A phenylalanine on a helix of a bacterial cupin domain-containing protein sits among the aromatic and charged side chains that form the site for a 67-residue minibinder. All structures and outcomes here are computed, and no experiment supports them.

Target: MNWHIWRDCLALQPHPEGGYYCESYRSPTRIPLPQGERHCSTAIYYLLVGTQISRLHRLRSDEVWHFYQGVGLWVHELTPTGEHHVHRLGMDLAQGYRPQVVIPAGHWFCAEVARGSEEQGDRDRACLVGCTVSPGFEFADFEIGDRATLLAHYPQHQALIERFTPNP

Starting binder: MRRRSADRDWLPPENRRAFDRAVRSIHRDTGLSREDVRYLIFEASQSADSFAEAIREGRAYAERLAR

Computed backbone of the complex, before any changes:
Amino acid sequence: MNWHIWRDCLALQPHPEGGYYCESYRSPTRIPLPQGERHCSTAIYYLLVGTQISRLHRLRSDEVWHFYQGVGLWVHELTPTGEHHVHRLGMDLAQGYRPQVVIPAGHWFCAEVARGSEEQGDRDRACLVGCTVSPGFEFADFEIGDRATLLAHYPQHQALIERFTPNP
Amino acid sequence: MRRRSADRDWLPPENRRAFDRAVRSIHRDTGLSREDVRYLIFEASQSADSFAEAIREGRAYAERLAR
């Protein structure tokens, strides 16, 4: 109920995987990079509700997640060396939550709404965040997390990979 | 109650049939699930200049992934 106000006031659009987003900024300044010219930065609002997820993927740019409102997110990172880091994105600082999380370029990542008690309804759990990408998002820099490929490279993280690559 | 399952509500209505055809075609040609194909086209659309370009980029990616 509360999250419907966020969606409507920010004019968030449905995401194909679930959740809602809109681009809030794309810098008109372009910079030359080895992979080609890019906008200096892009930013989105992003809303995840209940069991909605952001699937495993990676970018050639850094992505900063900014907490705005809600129960928080768990942002999962797979490092190039095979480590799984869980970042608690939110404002409950005493419980290890932080309002900013950086995912470095080239690291695999995914996200879920922070889990509450089992009695809490999925509709009532939501988190509104911002995501900034620097250099700005281009599809050429995006890589989907392919289940078979990820399982071959990170067999120790099978459960995580299967949860965040839901279609095979 | 909000409906979560409308995978193509982000598209103008005039593009929805073309999107569905492209998804079926790419699924058939590459073997990637329809959900993966939709995701690739959506991600391409965030930086593509047109709907047709998003389809082309999503297909090209799907074909590379299937190799």

That phenylalanine is the target's F139. The binder meets the site mainly with its second helix, helped by its third helix and an early loop. Each design mutates one binder residue in the reference, meaning the best design so far, which is initially the starting binder.

Q: Is predicted binding improved by S47→N?

A: It appears not; it worsens sharply. Serine, on helix 2, lies against target F137 and E138 and hydrogen-bonds to the backbone of F139. Asparagine yields no reliable pose, perhaps because its longer side chain cannot fit that bond.

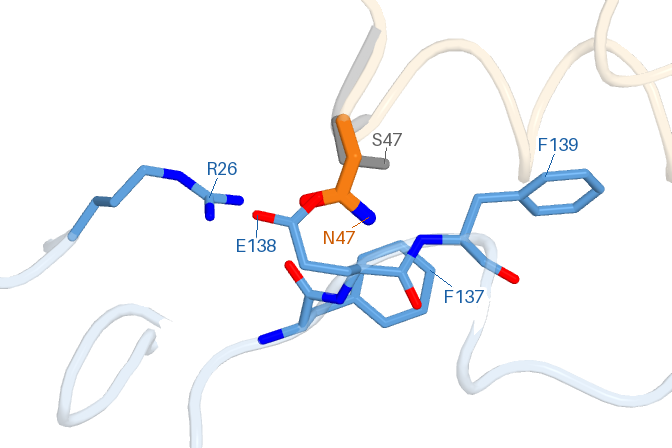
S47→N overlaid on the earlier pose near target R26, F137, E138 and F139, with the old side chain gray, the new orange and the target blue. In every panel, a dashed line is a polar contact in that particular model; a bond that most other predictions lack is treated as absent in the text.

Q: A colleague wonders whether A44→N is predicted to bind more poorly than the reference. Is it?

A: Yes, much more poorly. Alanine's methyl group rests on target F139, while the variant cannot be placed with confidence. A larger, polar group probably suits this spot beside the ring badly.

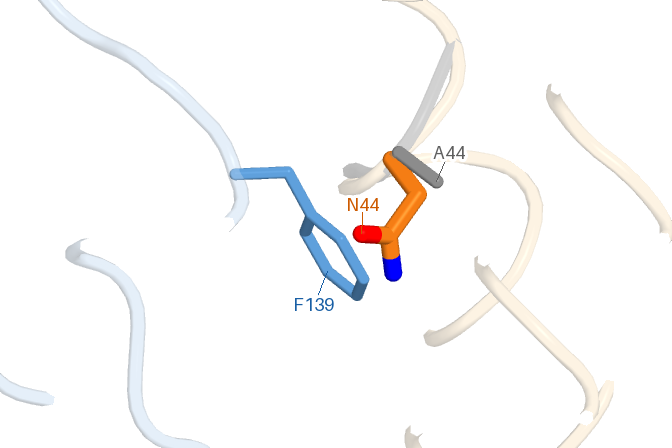
A44→N overlaid on the earlier pose beside target F139.

Q: Is E43→D predicted to be the better binder?

A: No, far worse. Glutamate reaches from helix 2 to target F139 and F142; with aspartate, no dependable complex emerges. Shortening the chain likely sacrifices carbon contact while keeping a charge among the rings.

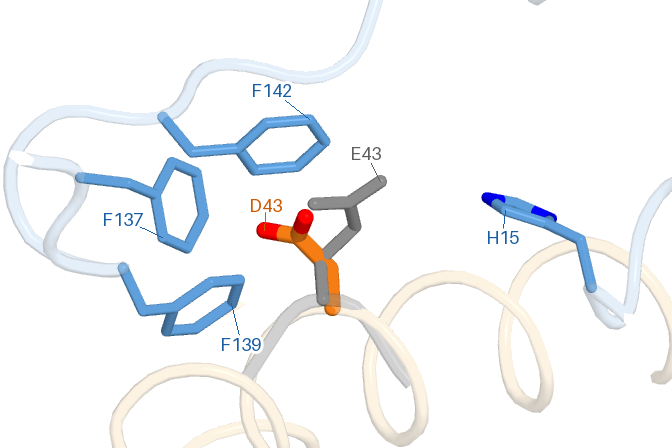
E43→D overlaid on the earlier pose near target H15, F137, F139 and F142.

Q: Does E43→M retain less predicted affinity than the reference?

A: No, it holds more and becomes the reference. Methionine keeps target F139 and F142 and adds F137, although binder Y61 loses touch with target F142 and E143. A flexible, uncharged chain seems to suit this aromatic cluster better than either acid.

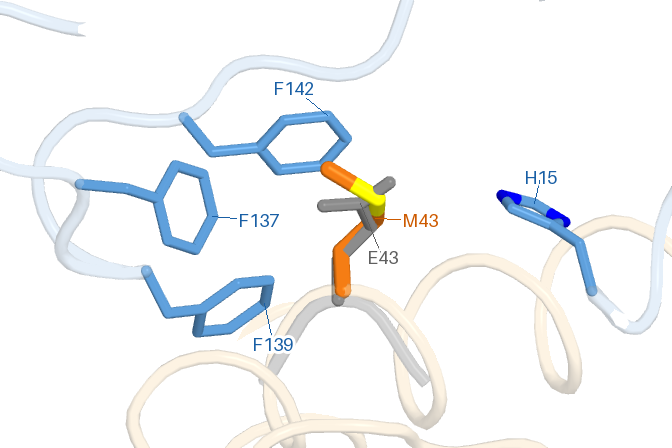
E43→M among target H15, F137, F139 and F142.

Q: How does F42→L compare with the reference in predicted affinity?

A: It matches closely, and the reference stays. Phenylalanine on helix 2 covers target H15, P16 and Y21. Leucine gives up P16, but binder R38 picks it up, which may compensate.

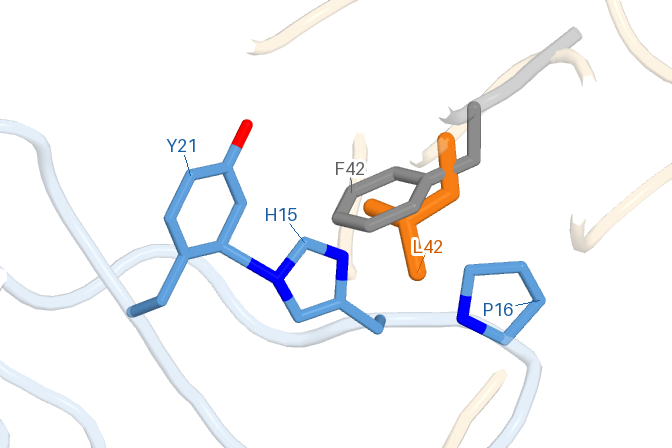
F42→L beside target H15, P16 and Y21.

Q: What is the predicted binding consequence of E57→P?

A: Decline, and a steep one. Both residues touch target F139, so the contacts do not explain it. Proline lacks a backbone NH and may distort helix 3.

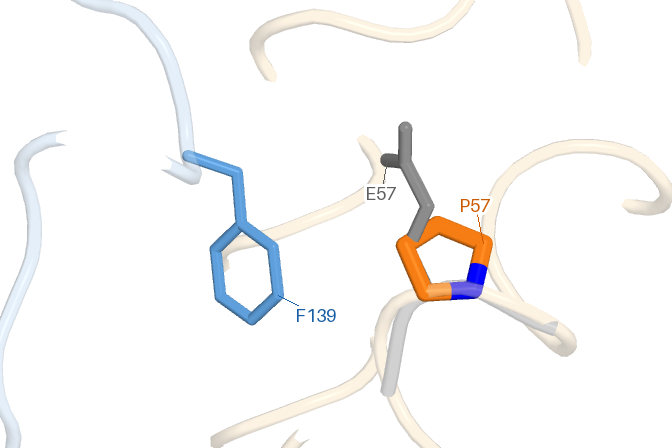
E57→P beside target F139.

Q: Is predicted binding improved by Y61→F?

A: It appears not; it deteriorates greatly. Tyrosine on helix 3 leans on target F139 and I144 and hydrogen-bonds to the I144 backbone. Removing just its hydroxyl leaves no trustworthy pose, suggesting that this bond anchors the helix.

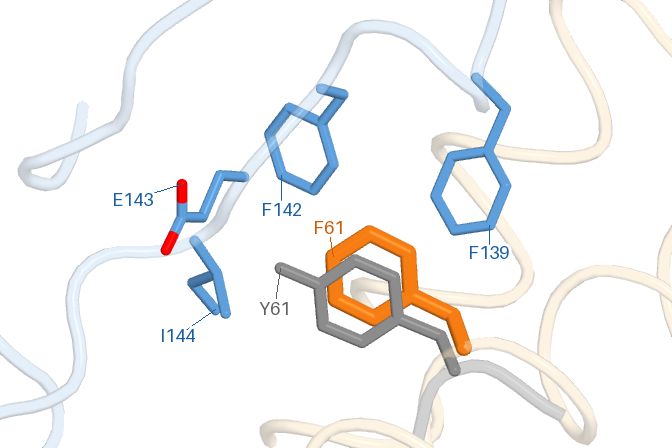
Y61→F near target F139, F142, E143 and I144.

Q: Would you expect Q46→E to bind more poorly than the reference?

A: Yes, it is predicted to be weaker. Like glutamine, glutamate lies against target Y21 and F137 and keeps a backbone hydrogen bond to R26. Those contacts offer no explanation, though a charge beside the rings may be costly.

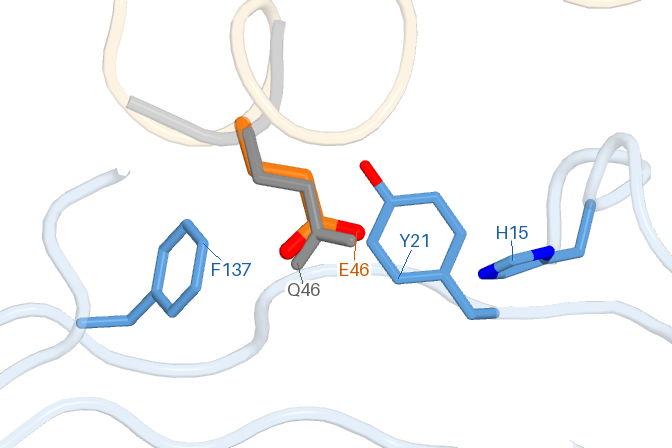
Q46→E near target H15, Y21 and F137.

Q: Is Q46→F predicted to be the better binder?

A: No, worse. Phenylalanine preserves glutamine's contacts and adds target I44, while binder Y39 gains a hydrogen bond to target H57. Extra contact does not help here. Taken with the glutamate result, this suggests a preference for a neutral, polar side chain.

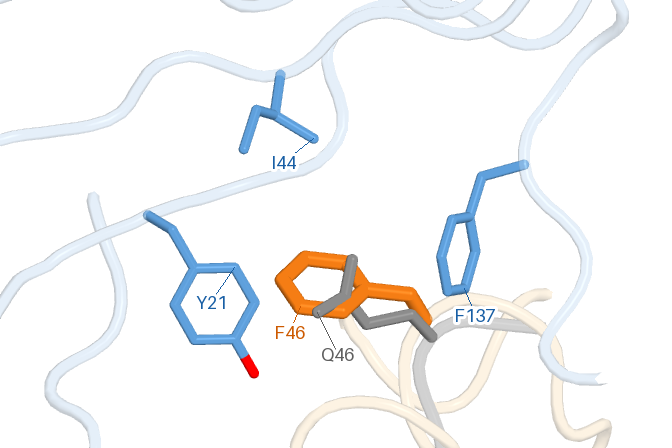
Q46→F near target Y21, I44 and F137.

Q: Does D36→H retain less predicted affinity than the reference?

A: Yes, it retains less. Aspartate on helix 2 forms a salt bridge with target R55, whereas histidine only rests against target I144. A new hydrogen bond from binder S47 to target E138 apparently cannot replace the charge pair.

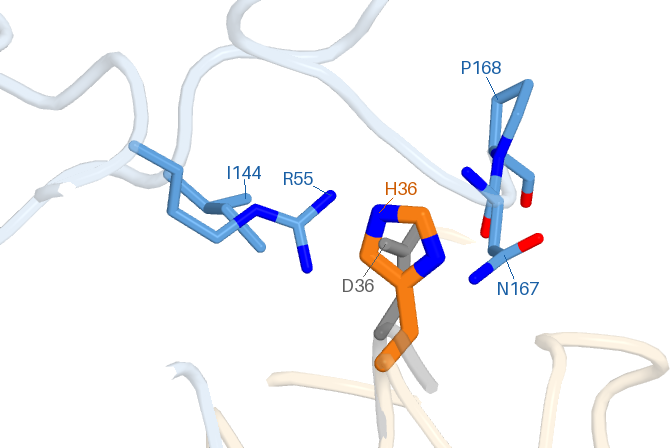
D36→H near target R55, I144, N167 and P168.

Q: How does Y39→F compare with the reference in predicted affinity?

A: It falls far short. The helix 2 ring still meets target E17, R55, F142 and I144, and trades H15 for H57. That exchange hardly explains so large a drop; the hydroxyl may matter in these partly polar surroundings.

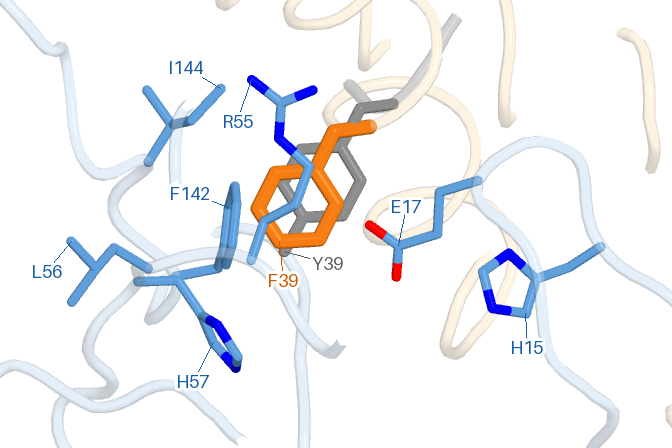
Y39→F among target H15, E17, R55, H57, F142 and I144.

Q: What is the predicted binding consequence of E35→R?

A: Improvement, so this becomes the reference. Glutamate on helix 2 sits near the like charge of target E17. Arginine turns that into a salt bridge and keeps the contact with target P166, while binder L40 reaches target F139. The new pairing seems to outweigh arginine's closeness to positive target R55.

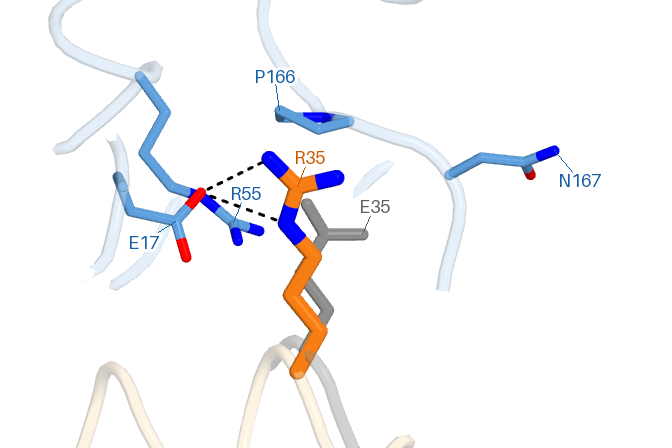
E35→R near target E17, R55, P166 and N167.

Q: Is predicted binding improved by D7→G?

A: It appears so, and the mutation is carried forward. Aspartate in the early loop only grazes target P16. Glycine's backbone hydrogen-bonds to the backbone of target A11 and to Q13, probably because its flexibility lets the loop settle differently. Binder R4 gains a salt bridge with target E23, despite nearby R26, and binder Q46 a hydrogen bond to target Y21. Contacts from binder D9 to target P14 and binder L40 to target F139 disappear.

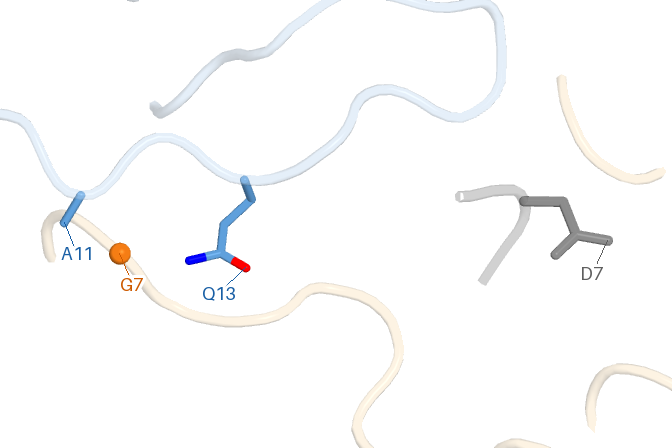
D7→G near target A11 and Q13, with the old binder overlaid on the new pose.

Q: My colleague asks whether D9→G is predicted to bind more poorly than the reference. Your opinion?

A: No, predicted binding is comparable, and the reference stands. Either loop residue merely brushes target Q13, so there seems little to gain or lose.

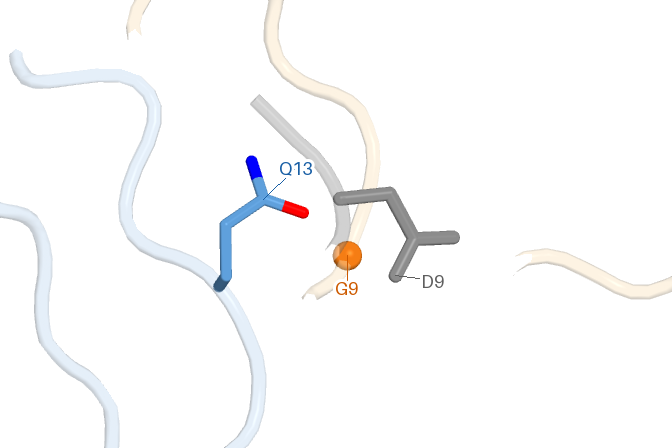
D9→G beside target Q13.

Q: Is G58→Y predicted to be the better binder?

A: No, far worse. Glycine on helix 3 just skims target F139, and tyrosine leaves the binding pose uncertain. There is probably no room for a large ring.

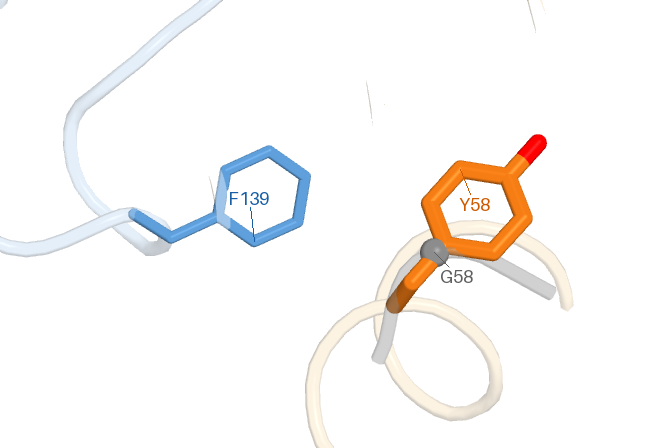
G58→Y beside target F139.

Q: Does F42→L, made on the present reference, retain less predicted affinity?

A: Yes, far less. Leucine still touches target H15, P16 and Y21, but binder R4 loses its salt bridge with target E23, and binder Q46 its hydrogen bond to Y21. Both bonds arrived with D7→G. The ring may support that newer arrangement, which would explain why the same mutation was tolerated earlier.

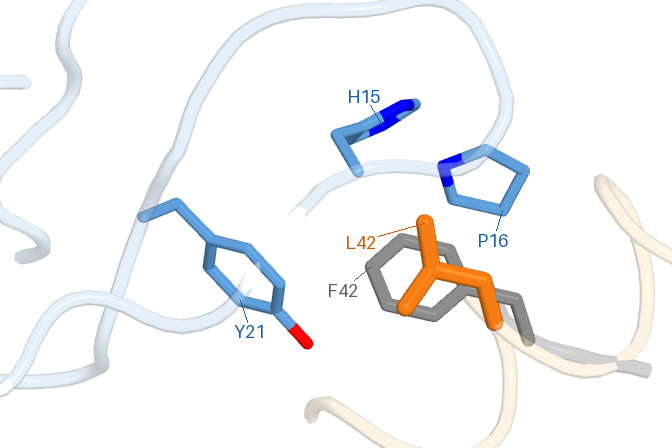
F42→L next to target H15, P16 and Y21.

The best design overall carries D7→G + E35→R + E43→M. It has a confidently modelled interface and is predicted to bind far better than the starting binder.

Final binder: MRRRSAGRDWLPPENRRAFDRAVRSIHRDTGLSRRDVRYLIFMASQSADSFAEAIREGRAYAERLAR

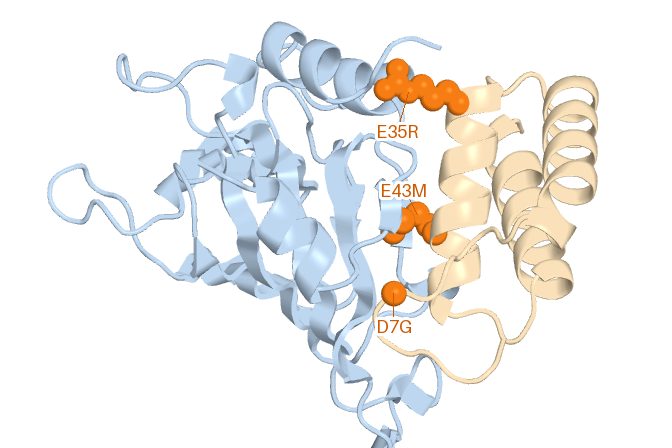
The final complex, with the target pale blue, the binder pale orange and side chains that differ from the start as orange spheres.

The predictions favor a binder that fits closely around target F137, F139 and F142, with methionine at binder position 43 and small residues at 44 and 58. They favor serine at 47 and tyrosine at 61, which hydrogen-bond to the target backbone at F139 and I144. Tyrosine is also preferred at 39, neutral glutamine at 46, and phenylalanine at 42 once the loop is engaged.

Around that core, the models favor complementary charges, with binder D36 facing target R55 and binder R35 facing target E17. Glycine at binder position 7 appears to help the loop bond to the target, while position 9 tolerates either residue tried. The predictions argue against acids at 43 and 46, added bulk beside target F139, proline at 57 and removal of the hydroxyl from either Y39 or Y61.